The starting design is a nanobody modelled against the large ribosomal subunit protein uL29 from Chlamydiota.

Target: MARAKKKQEEKDQSIDELRAAAAALDREIFQLRNELSMQKKLEKPHLLKVKRKEKARVLTTITLKQKGVA

Starting nanobody: QVQLVESGGGLVQAGGSLRLSCAASGITLSTYDTGWYRQAPGKERELVAGIGNIAGIPYYADSVKGRFTISRDNAKNTVYLQMNSLKPEDTAVYYCAADGIFSLEYAYWGQGTQVTVSS

Backbone model:
Amino acid sequence: MARAKKKQEEKDQSIDELRAAAAALDREIFQLRNELSMQKKLEKPHLLKVKRKEKARVLTTITLKQKGVA
Amino acid sequence: QVQLVESGGGLVQAGGSLRLSCAASGITLSTYDTGWYRQAPGKERELVAGIGNIAGIPYYADSVKGRFTISRDNAKNTVYLQMNSLKPEDTAVYYCAADGIFSLEYAYWGQGTQVTVSS
């Protein structure tokens, strides 16, 4: 349910809104990278992978919208 | 082979400015998230500024916000860090790092460039 809702929200978003979402994900990924650099480990190691996957999906959605495919 | 080469470091007076460059070969920086990190003597390496491969909206650590500006020149395959109003606390080795969203989890790092800010 949560994944399907997030996918629907991305489908309904403009390219500008998707870029704002990507920027928020960038901030989170940079913060996790900084934690890893400073602590030599992550408190929640799975979050970095999840956030990278979310960003990749947003990138794909942006590319599809720019090509005219929803 | 991938190579990131930092340049532009040096000795500068407090209040001064420096512009760091990170030139890449073997990868296209615009497809990577690029960050500037710094490591002062006796401290852990910390993220100073970052720029994502999509939005181009930069991220800054609170300690440098308003003083530092990250930018990317895709034609030159280079990322810059403009450092203004420098303080002795900014003294560190500055590293450029590139992190690919679609590649393995490895990040690429430069060798670092020394920035020394005298009071």
């Amino acid at each position: 349910m949560a994944r399907a809702k997030k996918k629907q929200e991305e489908k309904d978003q403009s390219i500008d809104e998707l870029r704002a979402a990507a920027a928020a994900l960038d901030r989170e990924i940079f913060q996790l990278r900084n934690e890893l650099s400073m602590q030599k480990k992550l408190e929640k190691p799975h979050l970095l992978k999840v956030k990278r996957k979310e960003k990749a999906r947003v990138l794909t959605t942006i590319t599809l919208k720019q090509k005219g495919v929803a | 082979q991938v190579q990131l080469v930092e340049s532009g470091g040096g000795l500068v007076q407090a209040g001064g400015s420096l512009r760091l460059s990170c030139a890449a070969s073997g990868i296209t920086l615009s497809t990577y998230d690029t960050g500037w990190y710094r490591q002062a003597p006796g401290k852990e390496r910390e993220l100073v500024a970052g720029i994502g491969n999509i939005a181009g909206i930069p991220y800054y650590a609170d300690s440098v916000k308003g003083r530092f500006t990250i930018s990317r020149d895709n034609a030159k395959n280079t990322v810059y860090l403009q450092m203004n109003s420098l303080k002795p606390e900014d003294t560190a080795v500055y590293y450029c790092a590139a992190d690919g969203i679609f590649s393995l989890e490895y990040a690429y790092w430069g060798q670092g460039t020394q920035v020394t800010v005298s009071s």

The nanobody, numbered sequentially here, lies against the target's helices. Its CDR2 covers target A22, A23, R27, F30 and L59. In CDR1, D33 forms a salt bridge with target K55 but sits near the like-charged D26. In CDR3, D99 pairs with target R33 and R52. Framework residues 44 to 47 meet the target between F30 and K40.

All structures and binding changes here are computed, not measured in a lab. Each mutant is built from the current lead and compared with it.

What happens with G52→L in CDR2 and S103→D in CDR3?

Prediction: The effect is strongly negative, and no reliable pose emerges. Binder G52 only grazes target D26, F30 and K55, while S103 brushes target R52. Leucine may not fit the glycine's space, though either substitution could be responsible.

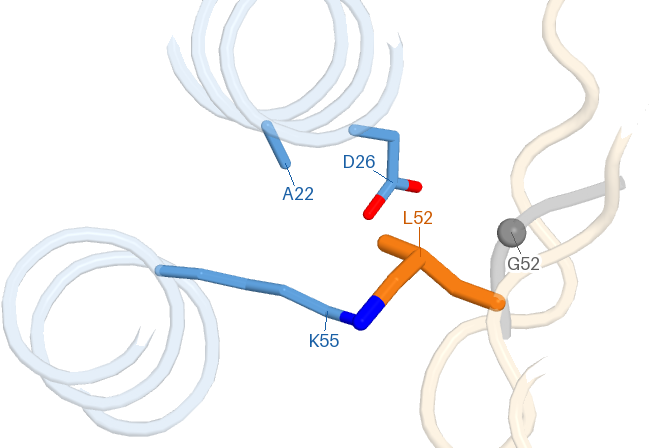
G52→L near target A22, D26 and K55, with the old side chain gray, the new one orange and target residues blue. The close-ups each come from a single predicted structure, whose polar contacts are dashed; the discussion ignores those that don't recur across predictions.

How do Y59→F in CDR2 and F102→L in CDR3 fare?

Prediction: The effect is negative. Binder Y59 rests on target R27, F30 and Q31, and F102 on target L59. The mutant gives up a hydroxyl and an aromatic ring, but its placement is too uncertain to show which matters.

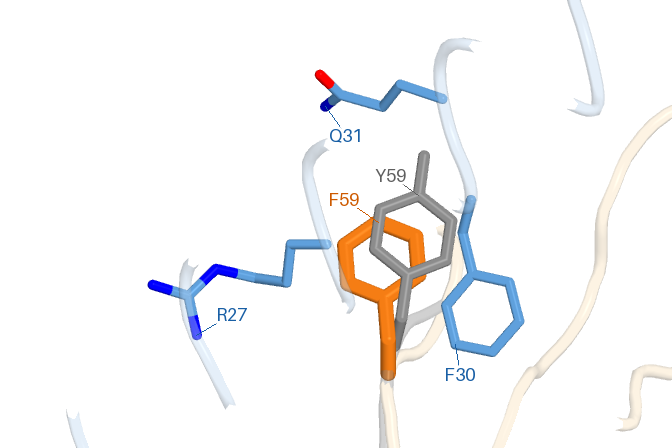
Y59→F with target R27, F30 and Q31.

What about D33→F, I54→K and S103→W, one in each CDR?

Prediction: The effect is strongly negative, with no dependable pose. Phenylalanine cannot keep D33's salt bridge to target K55, and lysine brings positive charge where I54 lies against that same K55. Both are plausible costs, as is tryptophan's bulk near target R52.

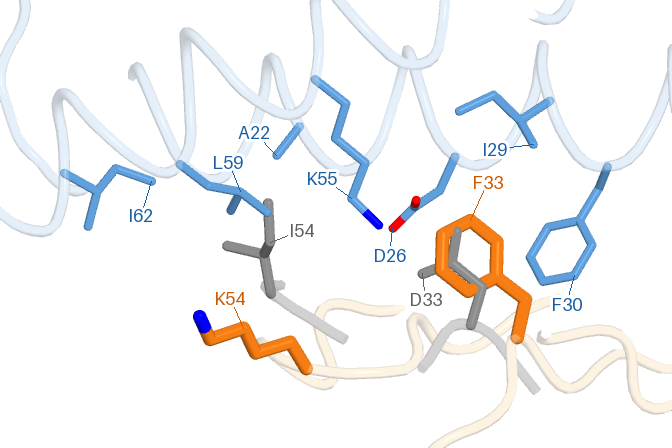
D33→F and I54→K with target A22, D26, F30, K55 and L59.

What follows from D33→T with G50→Y in CDR2?

Prediction: The effect is negative, and the pose is unresolved. Threonine removes the charge that pairs with target K55, while tyrosine may crowd a spot where glycine just reaches target F30.

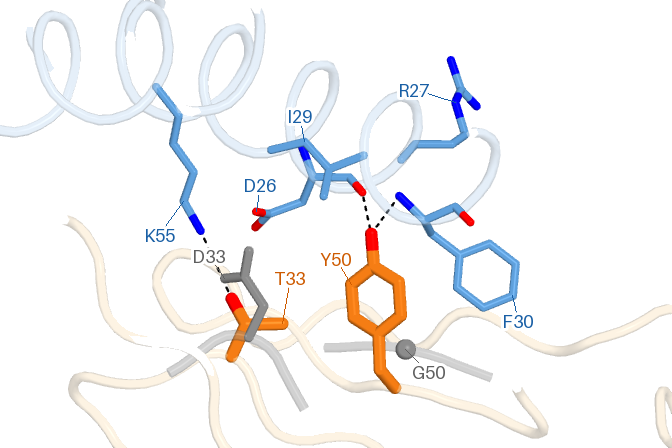
D33→T and G50→Y with target D26, F30 and K55.

How does Y59→D combine with D99→E?

Prediction: The effect is positive, and this mutant becomes the current lead. Binder D59 keeps the tyrosine's contact with target F30 but not with R27 or Q31. E99 retains the salt bridges to target R33 and R52. The pose shifts, so that binder D33 also pairs with target R52 and framework L47 meets target R33. The longer acid may suit these arginines, though neither substitution is tested alone.

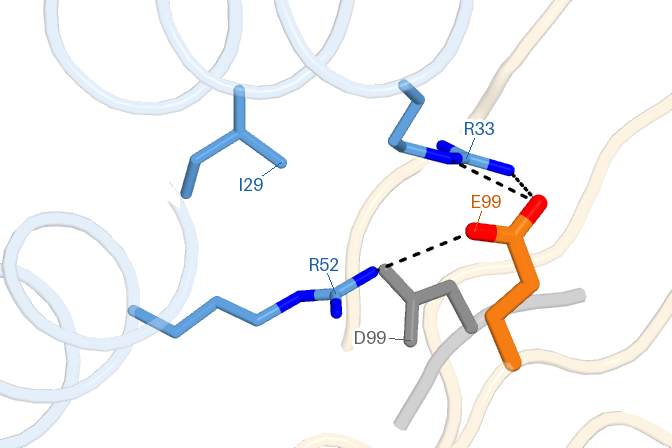
D99→E with target I29, R33 and R52.

What do E99→S and I101→G do in CDR3?

Prediction: The effect is negative. Serine offers only a hydrogen bond to target R33 in place of the salt bridges. Glycine trades isoleucine's packing on target R52 for a backbone hydrogen bond, and framework contacts with target M38 disappear. New contacts, including a salt bridge from binder D33 to target R33, apparently do not compensate.

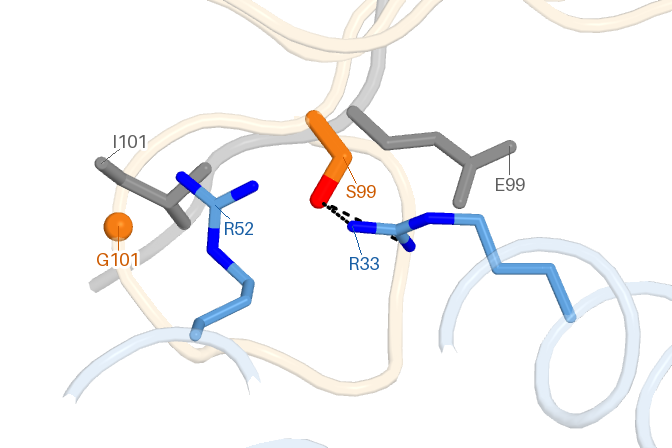
E99→S and I101→G with target R33 and R52.

Suppose D59→Y comes with E99→G and G100→K?

Prediction: A strongly negative effect results, without a trustworthy pose. Tyrosine returns to the position facing target F30, the acid between target R33 and R52 vanishes, and a lysine arrives near R52. Lost attraction and added repulsion are likely contributors.

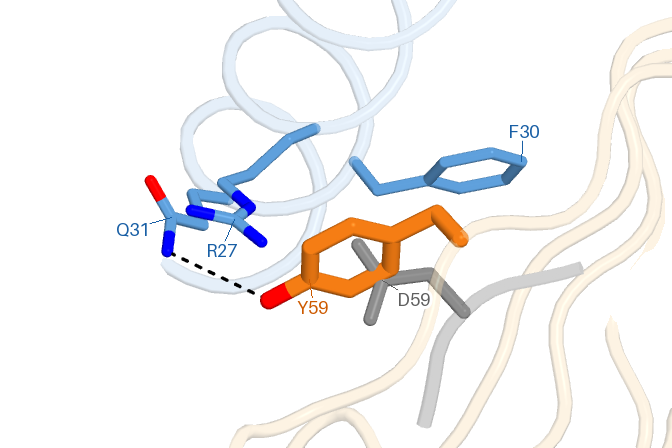
D59→Y with target R27, F30 and Q31.

What comes of G56→S and I57→R in CDR2?

Prediction: The effect is neutral, so neither is kept. Serine turns a glancing approach to target D26 and K55 into hydrogen bonds. Arginine keeps the backbone hydrogen bond to D26 but loses isoleucine's packing on target A23, so gain and loss may cancel.

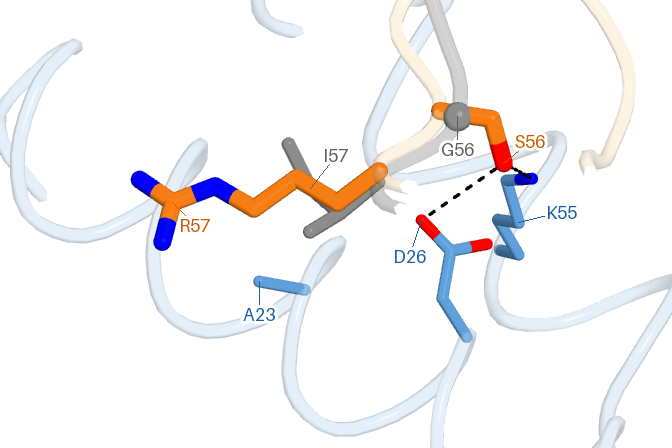
G56→S and I57→R with target A23, D26 and K55.

How do G100→S and I101→T fare?

Prediction: Their effect is positive, and both join the current lead. Binder position 100 goes from skimming target R52 to forming a backbone hydrogen bond with it, while threonine preserves isoleucine's packing there. Small polar residues may suit this charged neighbor.

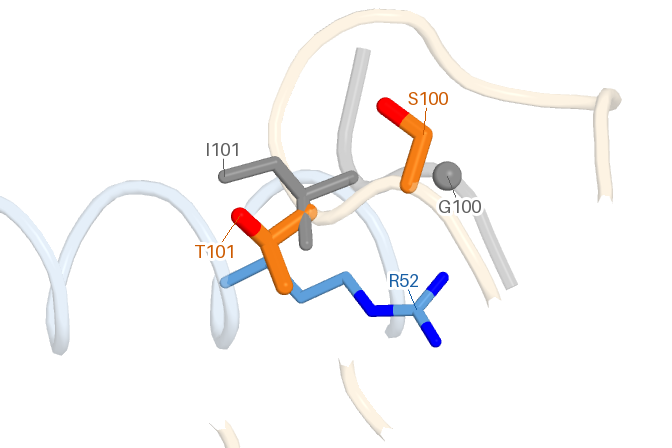
G100→S and I101→T with target R52.

What about N53→Y in CDR2 with A107→D in CDR3?

Prediction: The effect is neutral, and the current lead stays. Tyrosine keeps the backbone hydrogen bond to target K55 and replaces asparagine's other bond to it with packing. It also hydrogen-bonds to the backbone of target R52 and A56, and binder F102 gains contacts. Position 107 has no lasting contact either way. The contacts do not explain the lack of gain.

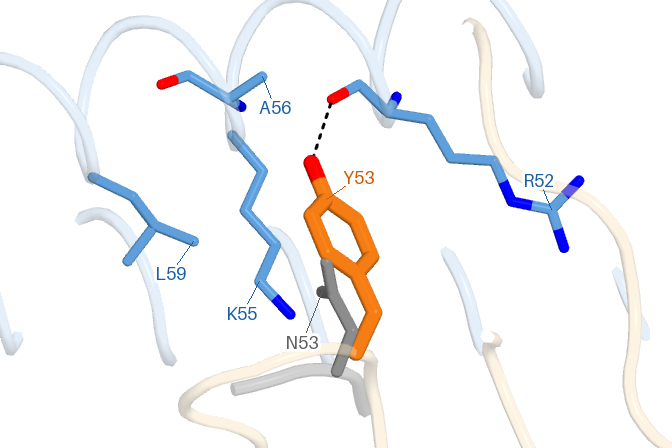
N53→Y with target R52, K55, A56 and L59.

What happens with D33→N, E99→S and A107→E?

Prediction: The effect is strongly negative, and no convincing pose is found. The acids that pair with target R52, and in E99's case also R33, both become uncharged. A glutamate at 107, a position away from the target, probably cannot stand in for them.

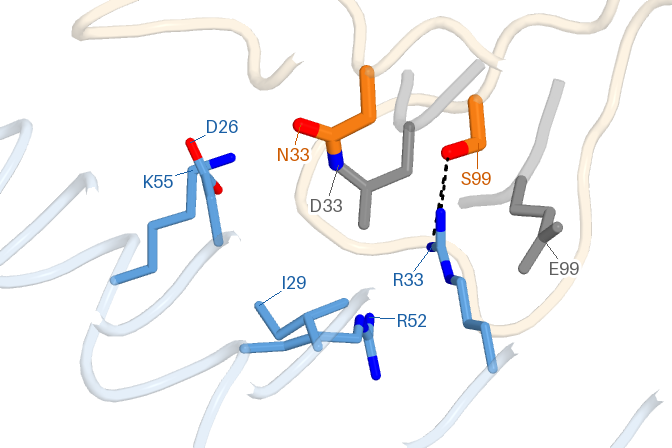
D33→N and E99→S with target D26, R33, R52 and K55.

How does D33→E combine with F102→Y?

Prediction: The combined effect is negative. Glutamate keeps the salt bridge to target R52 and adds one to K55, still close to D26. Tyrosine reaches target A56, where phenylalanine had no stable contact. However, binder T34, N53 and S100 lose their backbone hydrogen bonds to target R33, K55 and R52, which may outweigh those gains.

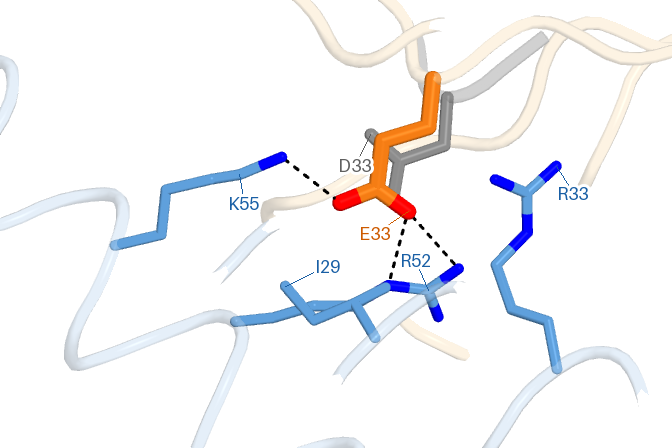
D33→E with target R33, R52 and K55.

And D59→Y together with F102→Y?

Prediction: The effect is negative. Binder Y59 adds target Q31 to its F30 contact, and Y102 meets target A56. The pose moves: binder D33 exchanges target R52 for R33 and K55, while T34 and L47 lose hold of target R33. This arrangement seems less favorable, though either tyrosine could cause it.

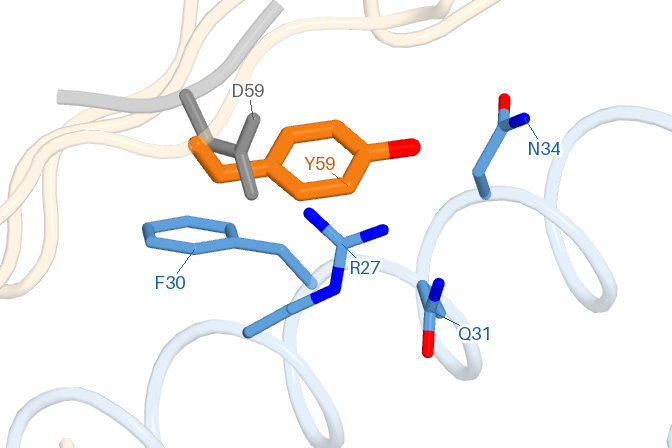
D59→Y with target R27, F30, Q31 and N34.

What follows from G50→K, G52→R and S100→Q?

Prediction: The effect is strongly negative, leaving no credible pose. Long, positive side chains replace glycines near target R33 and K55, so crowding and repulsion are both plausible. Glutamine may also disturb the backbone hydrogen bond to target R52.

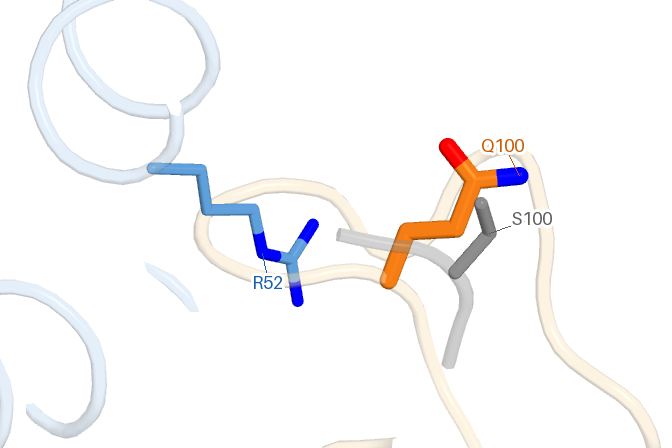
S100→Q near target R52, with the mutant laid onto the earlier design's pose.

What do D59→P in CDR2 and L104→Q in CDR3 do?

Prediction: They have a strongly negative effect. Proline still touches target F30, and position 104 moves from target K49 to L48. Binder T34 and N53 lose backbone hydrogen bonds, and I57 leaves target A23. Proline's rigid backbone may distort CDR2, but glutamine could share the blame.

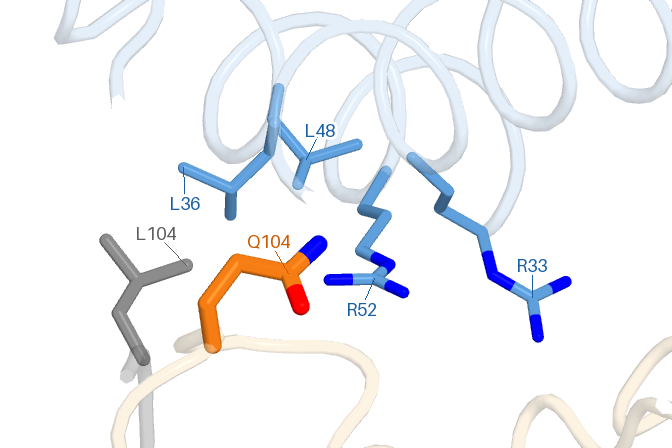
L104→Q with target R33, L36, L48 and R52, with the old binder laid onto the new pose.

How do N53→Y, I57→N and F102→M fare together?

Prediction: The effect is positive, and all three are kept. Tyrosine again hydrogen-bonds to the backbone of target R52 and A56, now lying against both K55 and L59. Asparagine keeps the contact with target A23, drops R27, and replaces a backbone hydrogen bond to D26 with a side-chain one. Binder D59 gains a salt bridge to target R27, while position 102 remains without steady contact. Since N53→Y was neutral alongside A107→D, its benefit, if any, may depend on its partners.

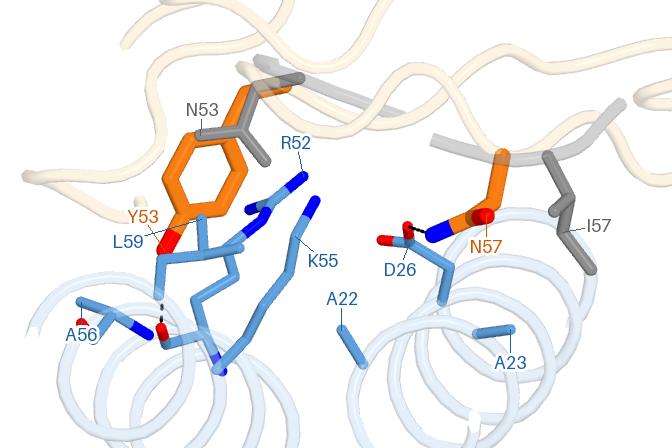
N53→Y and I57→N with target A23, D26, R52, K55, A56 and L59.

This mutant is the best design overall, predicted to be far better than the start and to form a confidently modelled interface. It carries N53→Y, I57→N, Y59→D, D99→E, G100→S, I101→T and F102→M.

Final nanobody: QVQLVESGGGLVQAGGSLRLSCAASGITLSTYDTGWYRQAPGKERELVAGIGYIAGNPDYADSVKGRFTISRDNAKNTVYLQMNSLKPEDTAVYYCAAESTMSLEYAYWGQGTQVTVSS

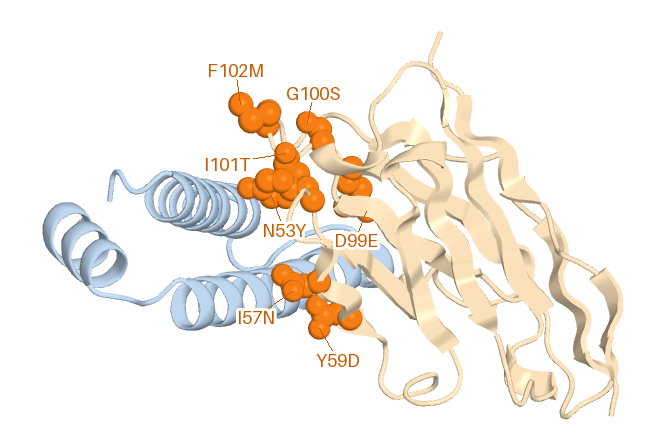
The final complex, with the target pale blue, the binder pale orange and side chains that differ from the start as orange spheres.

For this target, the predictions favor acids facing its arginines: binder E99 at R33 and R52, D33 at R52, and D59 at R27. They also favor small polar residues at binder 100 and 101 beside target R52, tyrosine at 53 against target K55 and L59, and asparagine at 57 toward target D26. The unchanged framework residues 44 to 47 supply packing and hydrogen bonds from target F30 to K40.

The predictions argue against removing the charge at binder 33 or 99, putting large side chains at glycines 50 and 52, introducing proline at 59, or adding positive charge near the target's basic residues. Extra contacts are not favored when backbone hydrogen bonds are lost in exchange. Every substitution is tested in combination, so these preferences remain inferences.